The starting design was a 125-residue nanobody, modelled with all three CDR loops against a largely helical face of its target, the sulfate transporter/antisigma-factor antagonist STAS from Methylomonas (possibly a single domain of that protein).

Target sequence: MSFETKIESGILYIKISGRFDFSLHKEFRDASNQFVPDIKKIEVDLSKTDYLDSSALGMLLILRDKAAGNKDAVVIKGATADVKKILQIANFDKLFTVS

Starting binder: QVQLVESGGGSVQAGGSLRLSCVASGDIDSNLIYGWFRQAPGKEREGVAALFPAIGLAYYADSVKGRFTVSLDNAKNTVYLQMNSLKPEDTALYYCAALRAIFSARRGPSVSYYWGQGTQVTVSA

Folding the sequences together gives this model.
């Protein structure tokens, strides 16, 4: 399991490998606090995520609040078909760009 | 399975307050997301508020922000919706809902919705 962040060219990149659950709450909060006015976009890479629950959905919504509800400012990338189904049922496709 | 029972609805004058209660029972855990929805006559059901207990996060529809507050009493497994500064347009049947969403690579996605039967709120001009 890993939680990696970097900032490059005004984009905050977050990559989550393994479990995306409450155990990442502190790391996710710390990463979300790097979202300062200079950051135009957040990309969350879930391509290596093999577990996701309601805590993870809530943490993603924290990012939406930081972006002031701009759907295009937060992009969820690499989600598998199964993860996309969870996001769609929770109406996350109306809140984030999912690719 | 999860059962949800709402109470606290009633009639109130515009500007007044009501507090709705929703008692949850059954297979309760911290992965449940709670929500309040409402349906006015002739309209589609709409989300009002959501609560993510595991991370202590609450969300509100724009039409109720600053007026409504959602909370949870863990000891009683009861979700509350405090509704202040009520308007005639808040008149609706209010539903408590719960969502459990989990994905794992081994078992795939699992999503369960649970709904209460609703409690009526009527706001007179």
């Amino acid at each position: 399991m890993s939680f990696e962040t970097k900032i490059e060219s005004g984009i905050l990149y977050i990559k989550i490998s393994g479990r995306f659950d409450f155990s990442l709450h502190k790391e996710f909060r710390d990463a979300s606090n790097q979202f300062v006015p200079d950051i135009k976009k957040i990309e969350v890479d879930l391509s290596k995520t093999d577990y996701l629950d309601s805590s993870a959905l809530g943490m993603l919504l924290i990012l939406r609040d930081k972006a002031a509800g701009n759907k295009d400012a937060v992009v969820i990338k690499g989600a598998t078909a199964d993860v996309k189904k969870i996001l769609q049922i929770a109406n996350f496709d109306k809140l984030f760009t999912v690719s | 399975q999860v059962q949800l029972v709402e109470s606290g609805g009633g009639s109130v004058q515009a500007g007044g307050s009501l507090r709705l209660s929703c008692v949850a029972s059954g297979d309760i855990d911290s992965n449940l997301i709670y929500g309040w929805f409402r349906q006015a006559p002739g309209k589609e059901r709409e989300g009002v508020a959501a609560l993510f207990p595991a991370i202590g996060l609450a969300y509100y529809a724009d039409s109720v922000k600053g007026r409504f507050t959602v909370s949870l009493d863990n000891a009683k497994n009861t979700v509350y919706l405090q509704m202040n500064s009520l308007k005639p347009e808040d008149t609706a049947l209010y539903y408590c809902a719960a969502l459990r969403a989990i994905f794992s690579a081994r078992r795939g996605p699992s999503v369960s919705y649970y709904w209460g039967q609703g409690t009526q709120v009527t706001v007179s001009a």

Every structure and binding verdict here came from computation, not from experiment. Residues are numbered sequentially along each chain, not by an antibody scheme.

The binder's CDR1 sat by target Asp53 and Ser54. In CDR2, Phe52, Ile55, Leu57 and Tyr59 covered target Phe22 and the helix carrying Gly58, Leu61, Ile62 and Asp65. CDR3 made backbone hydrogen bonds with target Asp50, Leu52 and Ser54, and reached a second helix at Asp82, Val83, Ile86 and Ile89. All swaps below were in the binder, and each mutant was built on and compared with the parent sequence, meaning the best design up to that point.

## Mutant 1: Ser110Tyr

Ser110, in CDR3, only grazed target Ile86. Predicted binding after Ser110Tyr was essentially unchanged. The tyrosine found no lasting contact, suggesting that this side chain pointed away from the target. The swap was not kept.

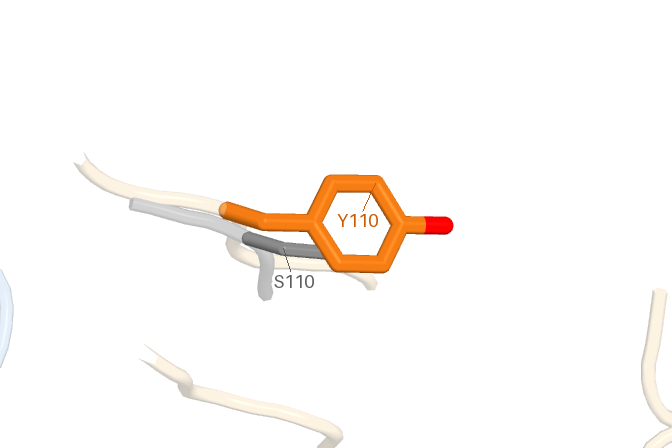
Ser110Tyr, with the old side chain gray and the new one orange; target residues, blue in these close-ups, are too distant to be drawn here. In every panel, a dashed line is a polar contact in that particular model; the discussion ignores those that don't recur across predictions.

## Mutant 2: Ile55Arg + Ala105Glu + Ser110Arg

Ile55, in CDR2, lay against target Phe22 and Gly58. In CDR3, Ala105 touched target Asp50 and shared a backbone hydrogen bond with it, while Ser110 skimmed Ile86. With all three swaps, predicted binding moved downward.

No reliable pose emerged, and the mutant was dropped. Arginine on a nonpolar patch and glutamate beside an aspartate were both plausible liabilities, but their effects could not be separated.

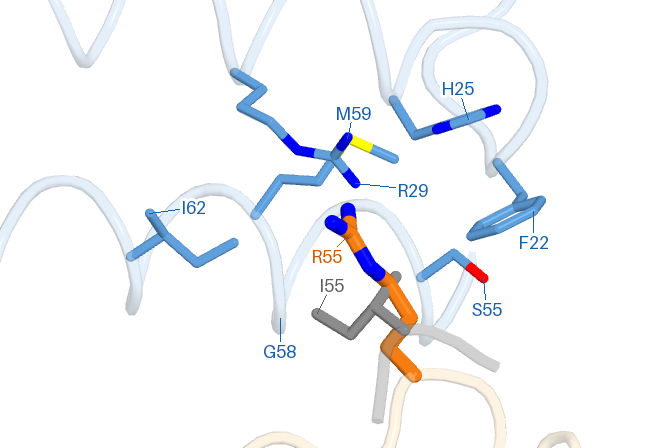
Ile55Arg, with target residues including Phe22, His25, Gly58 and Met59.

## Mutant 3: Ile33Val

Ile33, in CDR1, rested on target Ser54. With valine there, engagement was expected to be preserved. The shorter side chain only brushed Ser54, and binder Val111 picked up target Ile86. The extra methyl group of isoleucine apparently mattered little, and the parent sequence stayed.

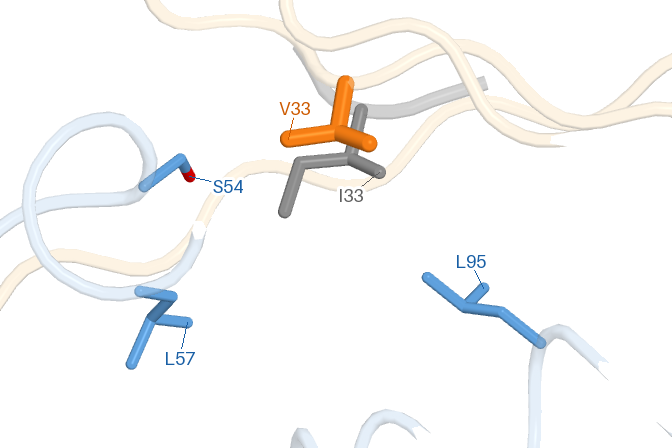
Ile33Val, with target Ser54, Leu57 and Leu95.

## Mutant 4: Ala105Val

Ala105 met target Asp50 through both packing and a backbone hydrogen bond. Relative to the parent sequence, modelled binding of Ala105Val held steady. Valine retained both contacts, though binder Ala101 lost touch with target Ile86. A bond between backbones can survive a change of side chain, which probably explains the tolerance. Alanine stayed.

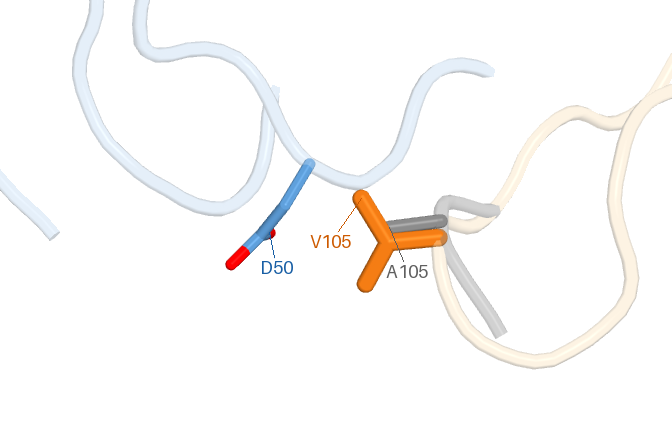
Ala105Val beside target Asp50.

## Mutant 5: Pro109Gly

Pro109, in CDR3, leaned on target Asp82 and Ile86. The Pro109Gly variant was predicted to bind about as strongly as the parent sequence.

Glycine hardly reached either residue, and binder Ala101 left Ile86. However, binder Val111 gained Ile86, while Asn31 and Ile55 added hydrogen bonds to target Ser54 and His25, respectively. Either these changes compensated or proline had contributed little. The swap was not adopted.

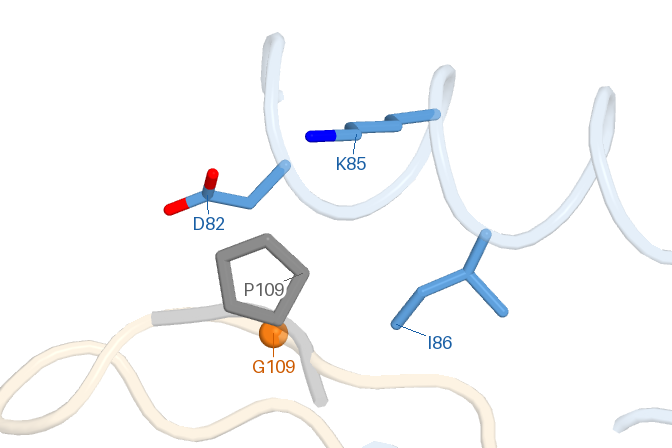
Pro109Gly, with target Asp82, Lys85 and Ile86.

## Mutant 6: Ser110Ile

Ser110 had only its glancing contact with target Ile86. After Ser110Ile, computed binding stayed about level. Isoleucine made the same faint contact, so its greasy side chain presumably found little to bury itself against. Serine remained.

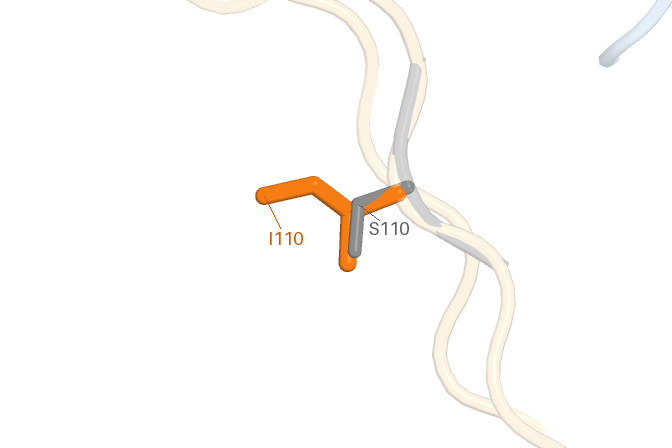
Ser110Ile, with no target residue near enough to draw.

## Mutant 7: Ser110Asp

This swap put a negative charge on the same fringe position near target Ile86. Predicted binding shifted in neither direction.

Aspartate held no steady contact. Elsewhere, binder Tyr59 moved a hydrogen bond from target Asp65 to Arg64, and Val111 gained target Ile86. With aromatic, aliphatic and acidic replacements all neutral, position 110 appeared to lie outside the working interface. The parent sequence was retained.

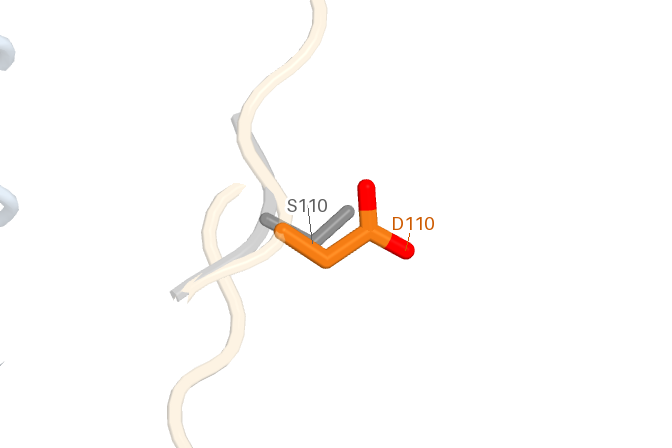
Ser110Asp, with no target residue within drawing range.

## Mutant 8: Tyr59His

Tyr59, in CDR2, packed against target Leu61 and Asp65, hydrogen bonding to Asp65 and to the Leu61 backbone. With histidine instead, engagement was predicted to be maintained. The smaller ring kept the Leu61 packing and the bond to Asp65, which seemed sufficient despite the other losses. Tyrosine stayed.

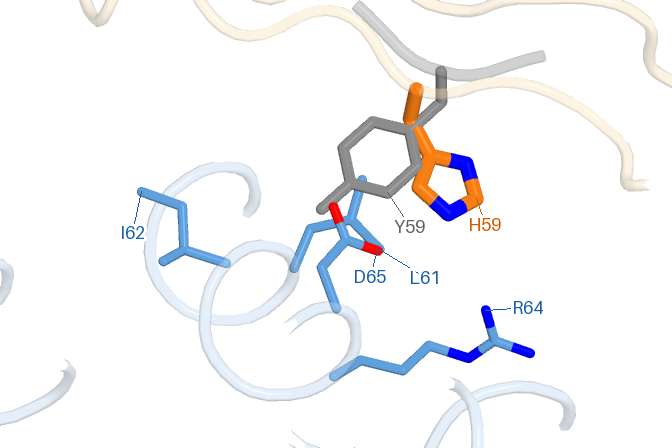
Tyr59His, with target Leu61, Ile62, Arg64 and Asp65.

## Mutant 9: Ala54Tyr

Binder Ala54, in CDR2, lay just within reach of target Phe22 and Ser55. For Ala54Tyr, modelled binding remained much like that of the parent sequence. Tyrosine settled against Phe22, and binder Ser104 against target Tyr51. The new aromatic contact may have been too exposed to count for much, and the swap was set aside.

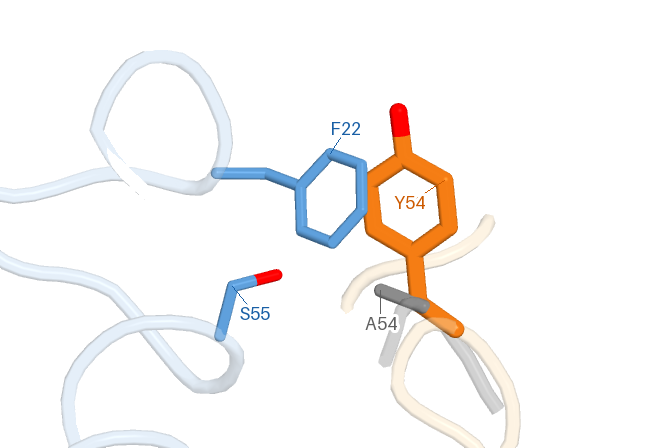
Ala54Tyr, with target Phe22 and Ser55.

## Mutant 10: Pro109Tyr

Pro109 sat against target Asp82 and Ile86. The Pro109Tyr variant was predicted to bind more strongly, and it became the parent sequence.

Tyrosine kept both contacts and added target Lys85. A broad ring can cover isoleucine and the hydrocarbon stem of lysine together, so the gain probably came from surface that neither proline nor glycine could cover. Binder Val111 also replaced Ala101 on Ile86, and Tyr59 switched its hydrogen bond from target Asp65 to Arg64, but both shifts had occurred in neutral mutants too.

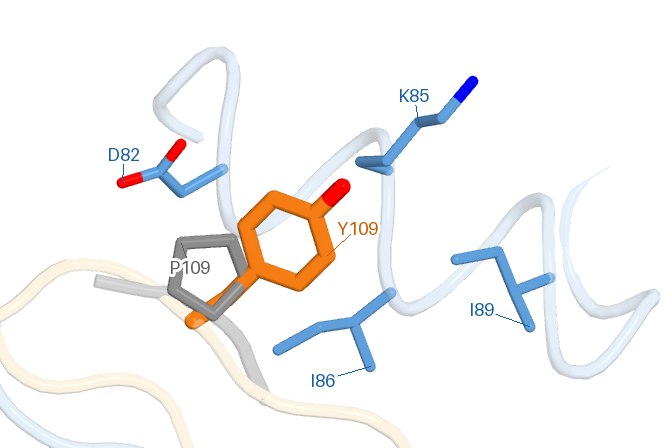
Pro109Tyr, with target Asp82, Lys85, Ile86 and Ile89.

## Mutant 11: Ile33Phe + Phe103Val + Val111Ile

Ile33 touched target Ser54, and Val111 covered target Ile86 and Ile89. Phe103, in CDR3, nestled among target Asp50, Tyr51, Leu52, Asp82 and Val83, sharing a backbone hydrogen bond with Leu52. After these swaps, predicted binding was sharply reduced.

The binder could not be placed with confidence, and the mutant was discarded. Loss of the well-surrounded Phe103 ring was a natural suspect, although added bulk at 33 or 111 could also have interfered.

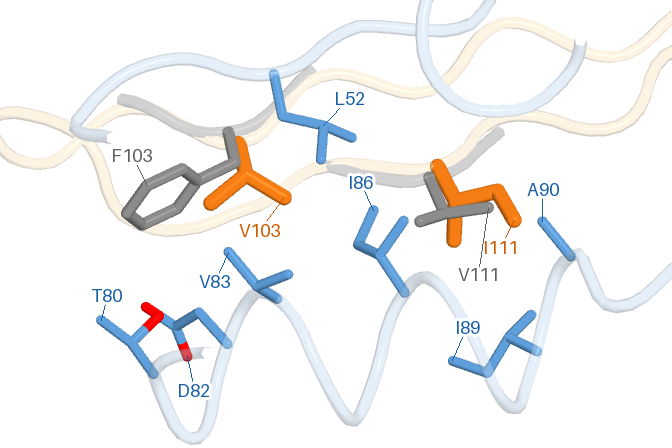
Phe103Val and Val111Ile, with target residues including Leu52, Val83, Ile86 and Ile89.

## Mutant 12: Ile33Pro + Ala101Ser + Gly108Arg

Ile33 lay on target Ser54, to which Ala101, in CDR3, hydrogen bonded through its backbone. Gly108, also in CDR3, grazed target Asp82. Together, the swaps sent predicted binding steeply downward, and none was kept.

Pro33 still touched Ser54, Ser101 added a hydrogen bond to it, and Arg108 hardly met Asp82. Binder Asn31 lost its backbone bond to Ser54, while framework Lys65 gained a salt bridge with target Asp65. These contacts did not explain so large a fall; introducing proline or removing glycine may have strained a loop.

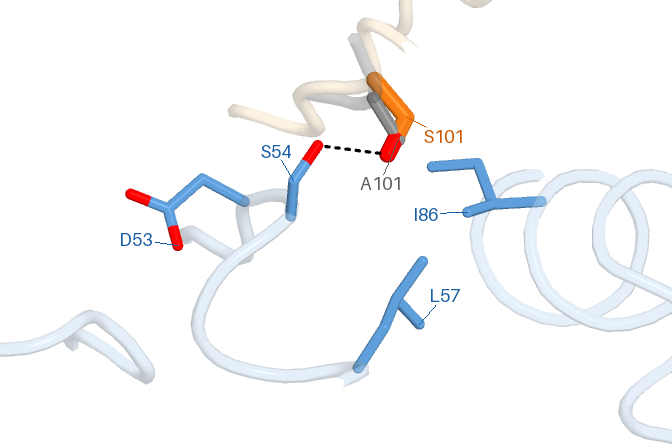
Ala101Ser, with target Asp53, Ser54, Leu57 and Ile86.

## Mutant 13: Ser104Arg

Ser104, in CDR3, made only marginal contact with target Asp50 and Tyr51. With arginine there, engagement was expected to be enhanced, and Ser104Arg joined the parent sequence.

Arginine packed against Tyr51. Its long chain and flat, positively charged tip suit an aromatic ring, which was the likely source of the gain. Nearby Asp50 may have favored the charge, though no salt bridge appeared.

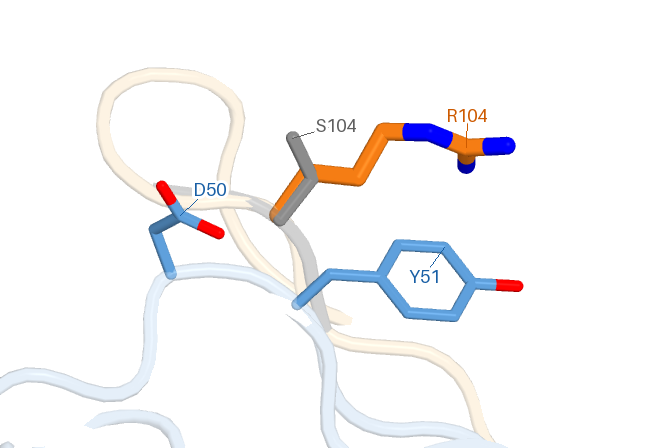
Ser104Arg, with target Asp50 and Tyr51.

## Mutant 14: Phe103Leu

Phe103 bridged the target's Asp50 to Leu52 stretch and the helix bearing Asp82 and Val83. Relative to the parent sequence, modelled binding of Phe103Leu deteriorated severely.

Leucine kept the backbone bond with Leu52 and touched Asp82, Val83 and Ile86, but no longer packed against Asp50, Tyr51 or Leu52. It seemed too small to span both sides of the site, so being hydrophobic was not enough. Phenylalanine stayed.

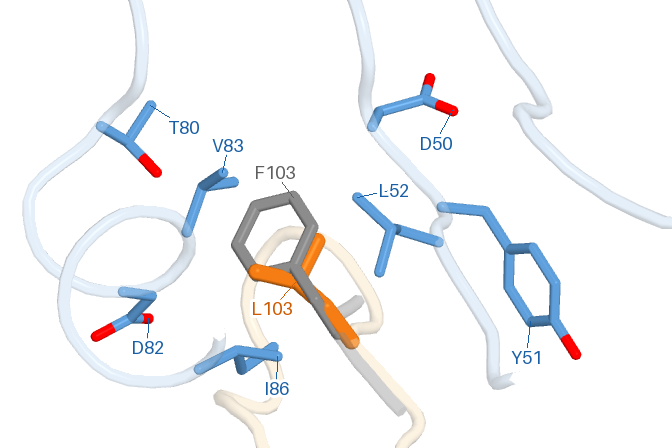
Phe103Leu, with target residues including Tyr51, Leu52, Asp82 and Val83.

## Mutant 15: Leu57Lys

Binder Leu57, in CDR2, covered target Gly58 and Ile62. The Leu57Lys variant was predicted to bind less strongly and was not carried forward.

Lysine gave up that packing for a salt bridge with target Asp65. Binder Ile55 lost target His25, Tyr59 returned its hydrogen bond from Arg64 to Asp65, and Asn31 rearranged around target Ser54 and Ser55. An exposed salt bridge competes with water, and this one probably could not repay the lost nonpolar contact.

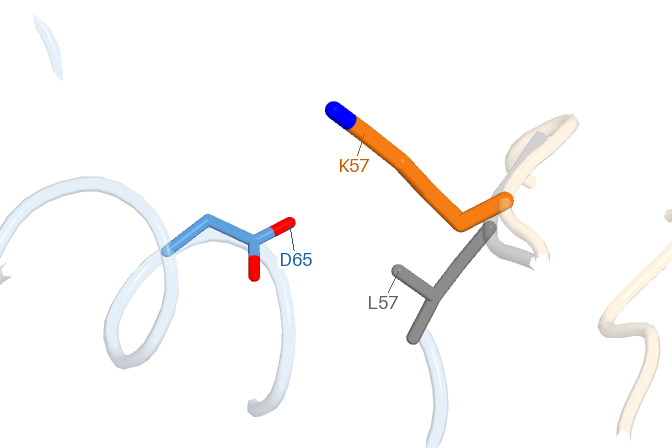
Leu57Lys and target Asp65, with the old binder superimposed on the new pose.

## Mutant 16: Phe103Ile

The Phe103 ring lay between target Tyr51 and Leu52 on one side and Asp82 and Val83 on the other. After Phe103Ile, computed binding was greatly reduced, and the swap was rejected.

No trustworthy pose was found. Together with the leucine result, this suggested that the site needed a large, flat ring, and it strengthened the suspicion against Phe103Val in mutant 11.

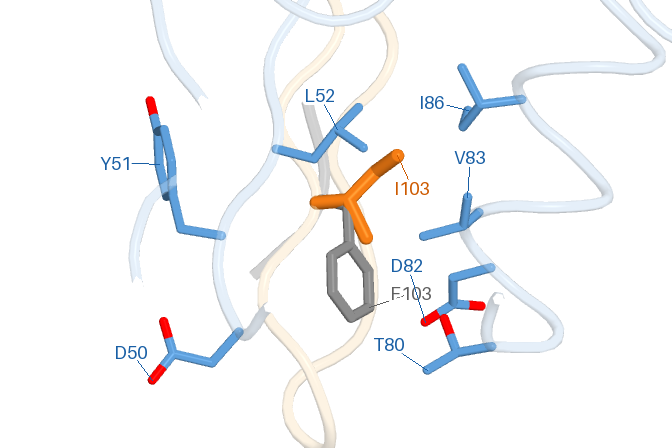
Phe103Ile, with target residues including Tyr51, Leu52, Asp82 and Val83.

## Mutant 17: Ile102Gly

Ile102, in CDR3, rested against target Tyr51. With Ile102Gly, predicted binding went down, so isoleucine was retained. Glycine left Tyr51 and only skimmed target Leu52, Asp53 and Ile86. Besides removing packing, it may have loosened the backbone immediately before binder Phe103.

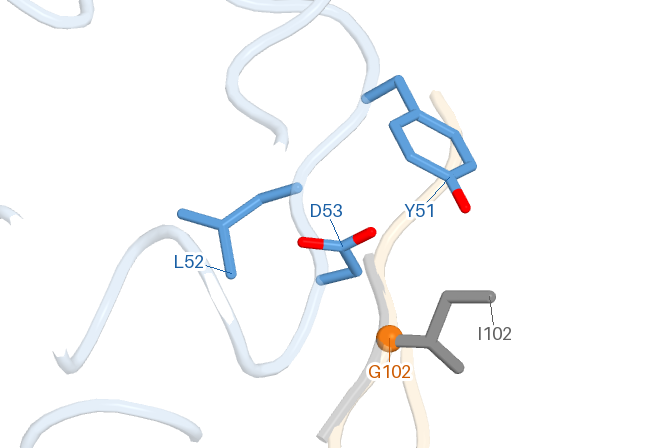
Ile102Gly, with target Tyr51, Leu52 and Asp53.

## Mutant 18: Ile33Ser + Ala101Val + Tyr113Arg

In this parent sequence, Ile33 only brushed target Ser54, Ala101 held Ser54 through backbone hydrogen bonds, and Tyr113, in CDR3, lay against target Ile89. With the three swaps, engagement was expected to be enhanced, and all were kept.

Ser33 stayed marginal. Val101 preserved the backbone bonds and added packing against target Asp53 and Ile86, while Arg113 hydrogen bonded to the Ile89 backbone. Binder Ile55 also gained target Met59. Fuller packing at 101 and the new bond at 113 were both plausible contributors, but no swap was tested alone.

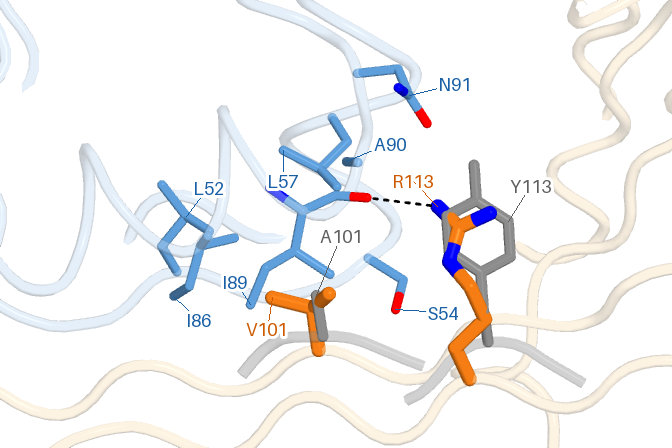
Ala101Val and Tyr113Arg, with target residues including Ser54, Ile86, Ile89 and Ala90.

## The final design and what the target wants

Mutant 18 was the best design overall, carrying Ile33Ser + Ala101Val + Ser104Arg + Pro109Tyr + Tyr113Arg. It was predicted to bind far better than the start, with a confidently modelled interface.

Final binder: QVQLVESGGGSVQAGGSLRLSCVASGDIDSNLSYGWFRQAPGKEREGVAALFPAIGLAYYADSVKGRFTVSLDNAKNTVYLQMNSLKPEDTALYYCAALRVIFRARRGYSVSRYWGQGTQVTVSA

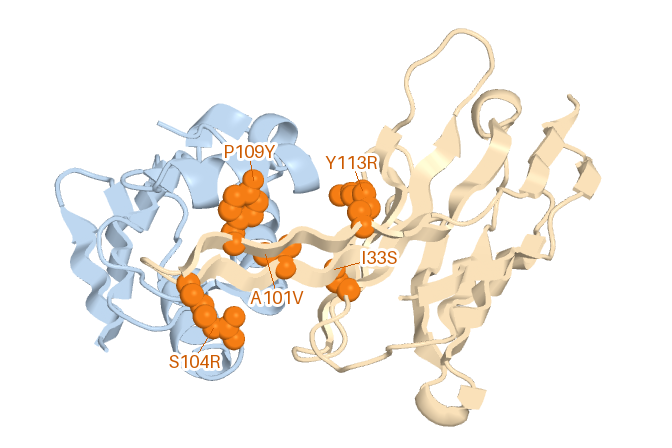
The final complex, with the target pale blue, the binder pale orange and side chains that differ from the start as orange spheres.

The predictions favored a CDR3 anchored by phenylalanine at 103, with backbone hydrogen bonds from binder positions 101, 103 and 105 to target Ser54, Leu52 and Asp50. Around that anchor, they favored isoleucine at 102 and arginine at 104 by target Tyr51, and tyrosine at 109 across target Asp82, Lys85 and Ile86. Ser33, Val101 and Arg113 were supported only as a set.

In CDR2, the favored design kept nonpolar Phe52, Ile55 and Leu57 around target Gly58, with a polar ring at 59, either tyrosine or histidine, near target Leu61 and Asp65. Binder positions 54 and 110 offered room for variation but no predicted gain.

The predictions argued most strongly against smaller aliphatic side chains at 103, and also against glycine at 102 and trading the packing of binder Leu57 for a salt bridge. Overall, they favored keeping the hydrophobic contacts and backbone bonds intact while extending side chains onto target surface already within reach.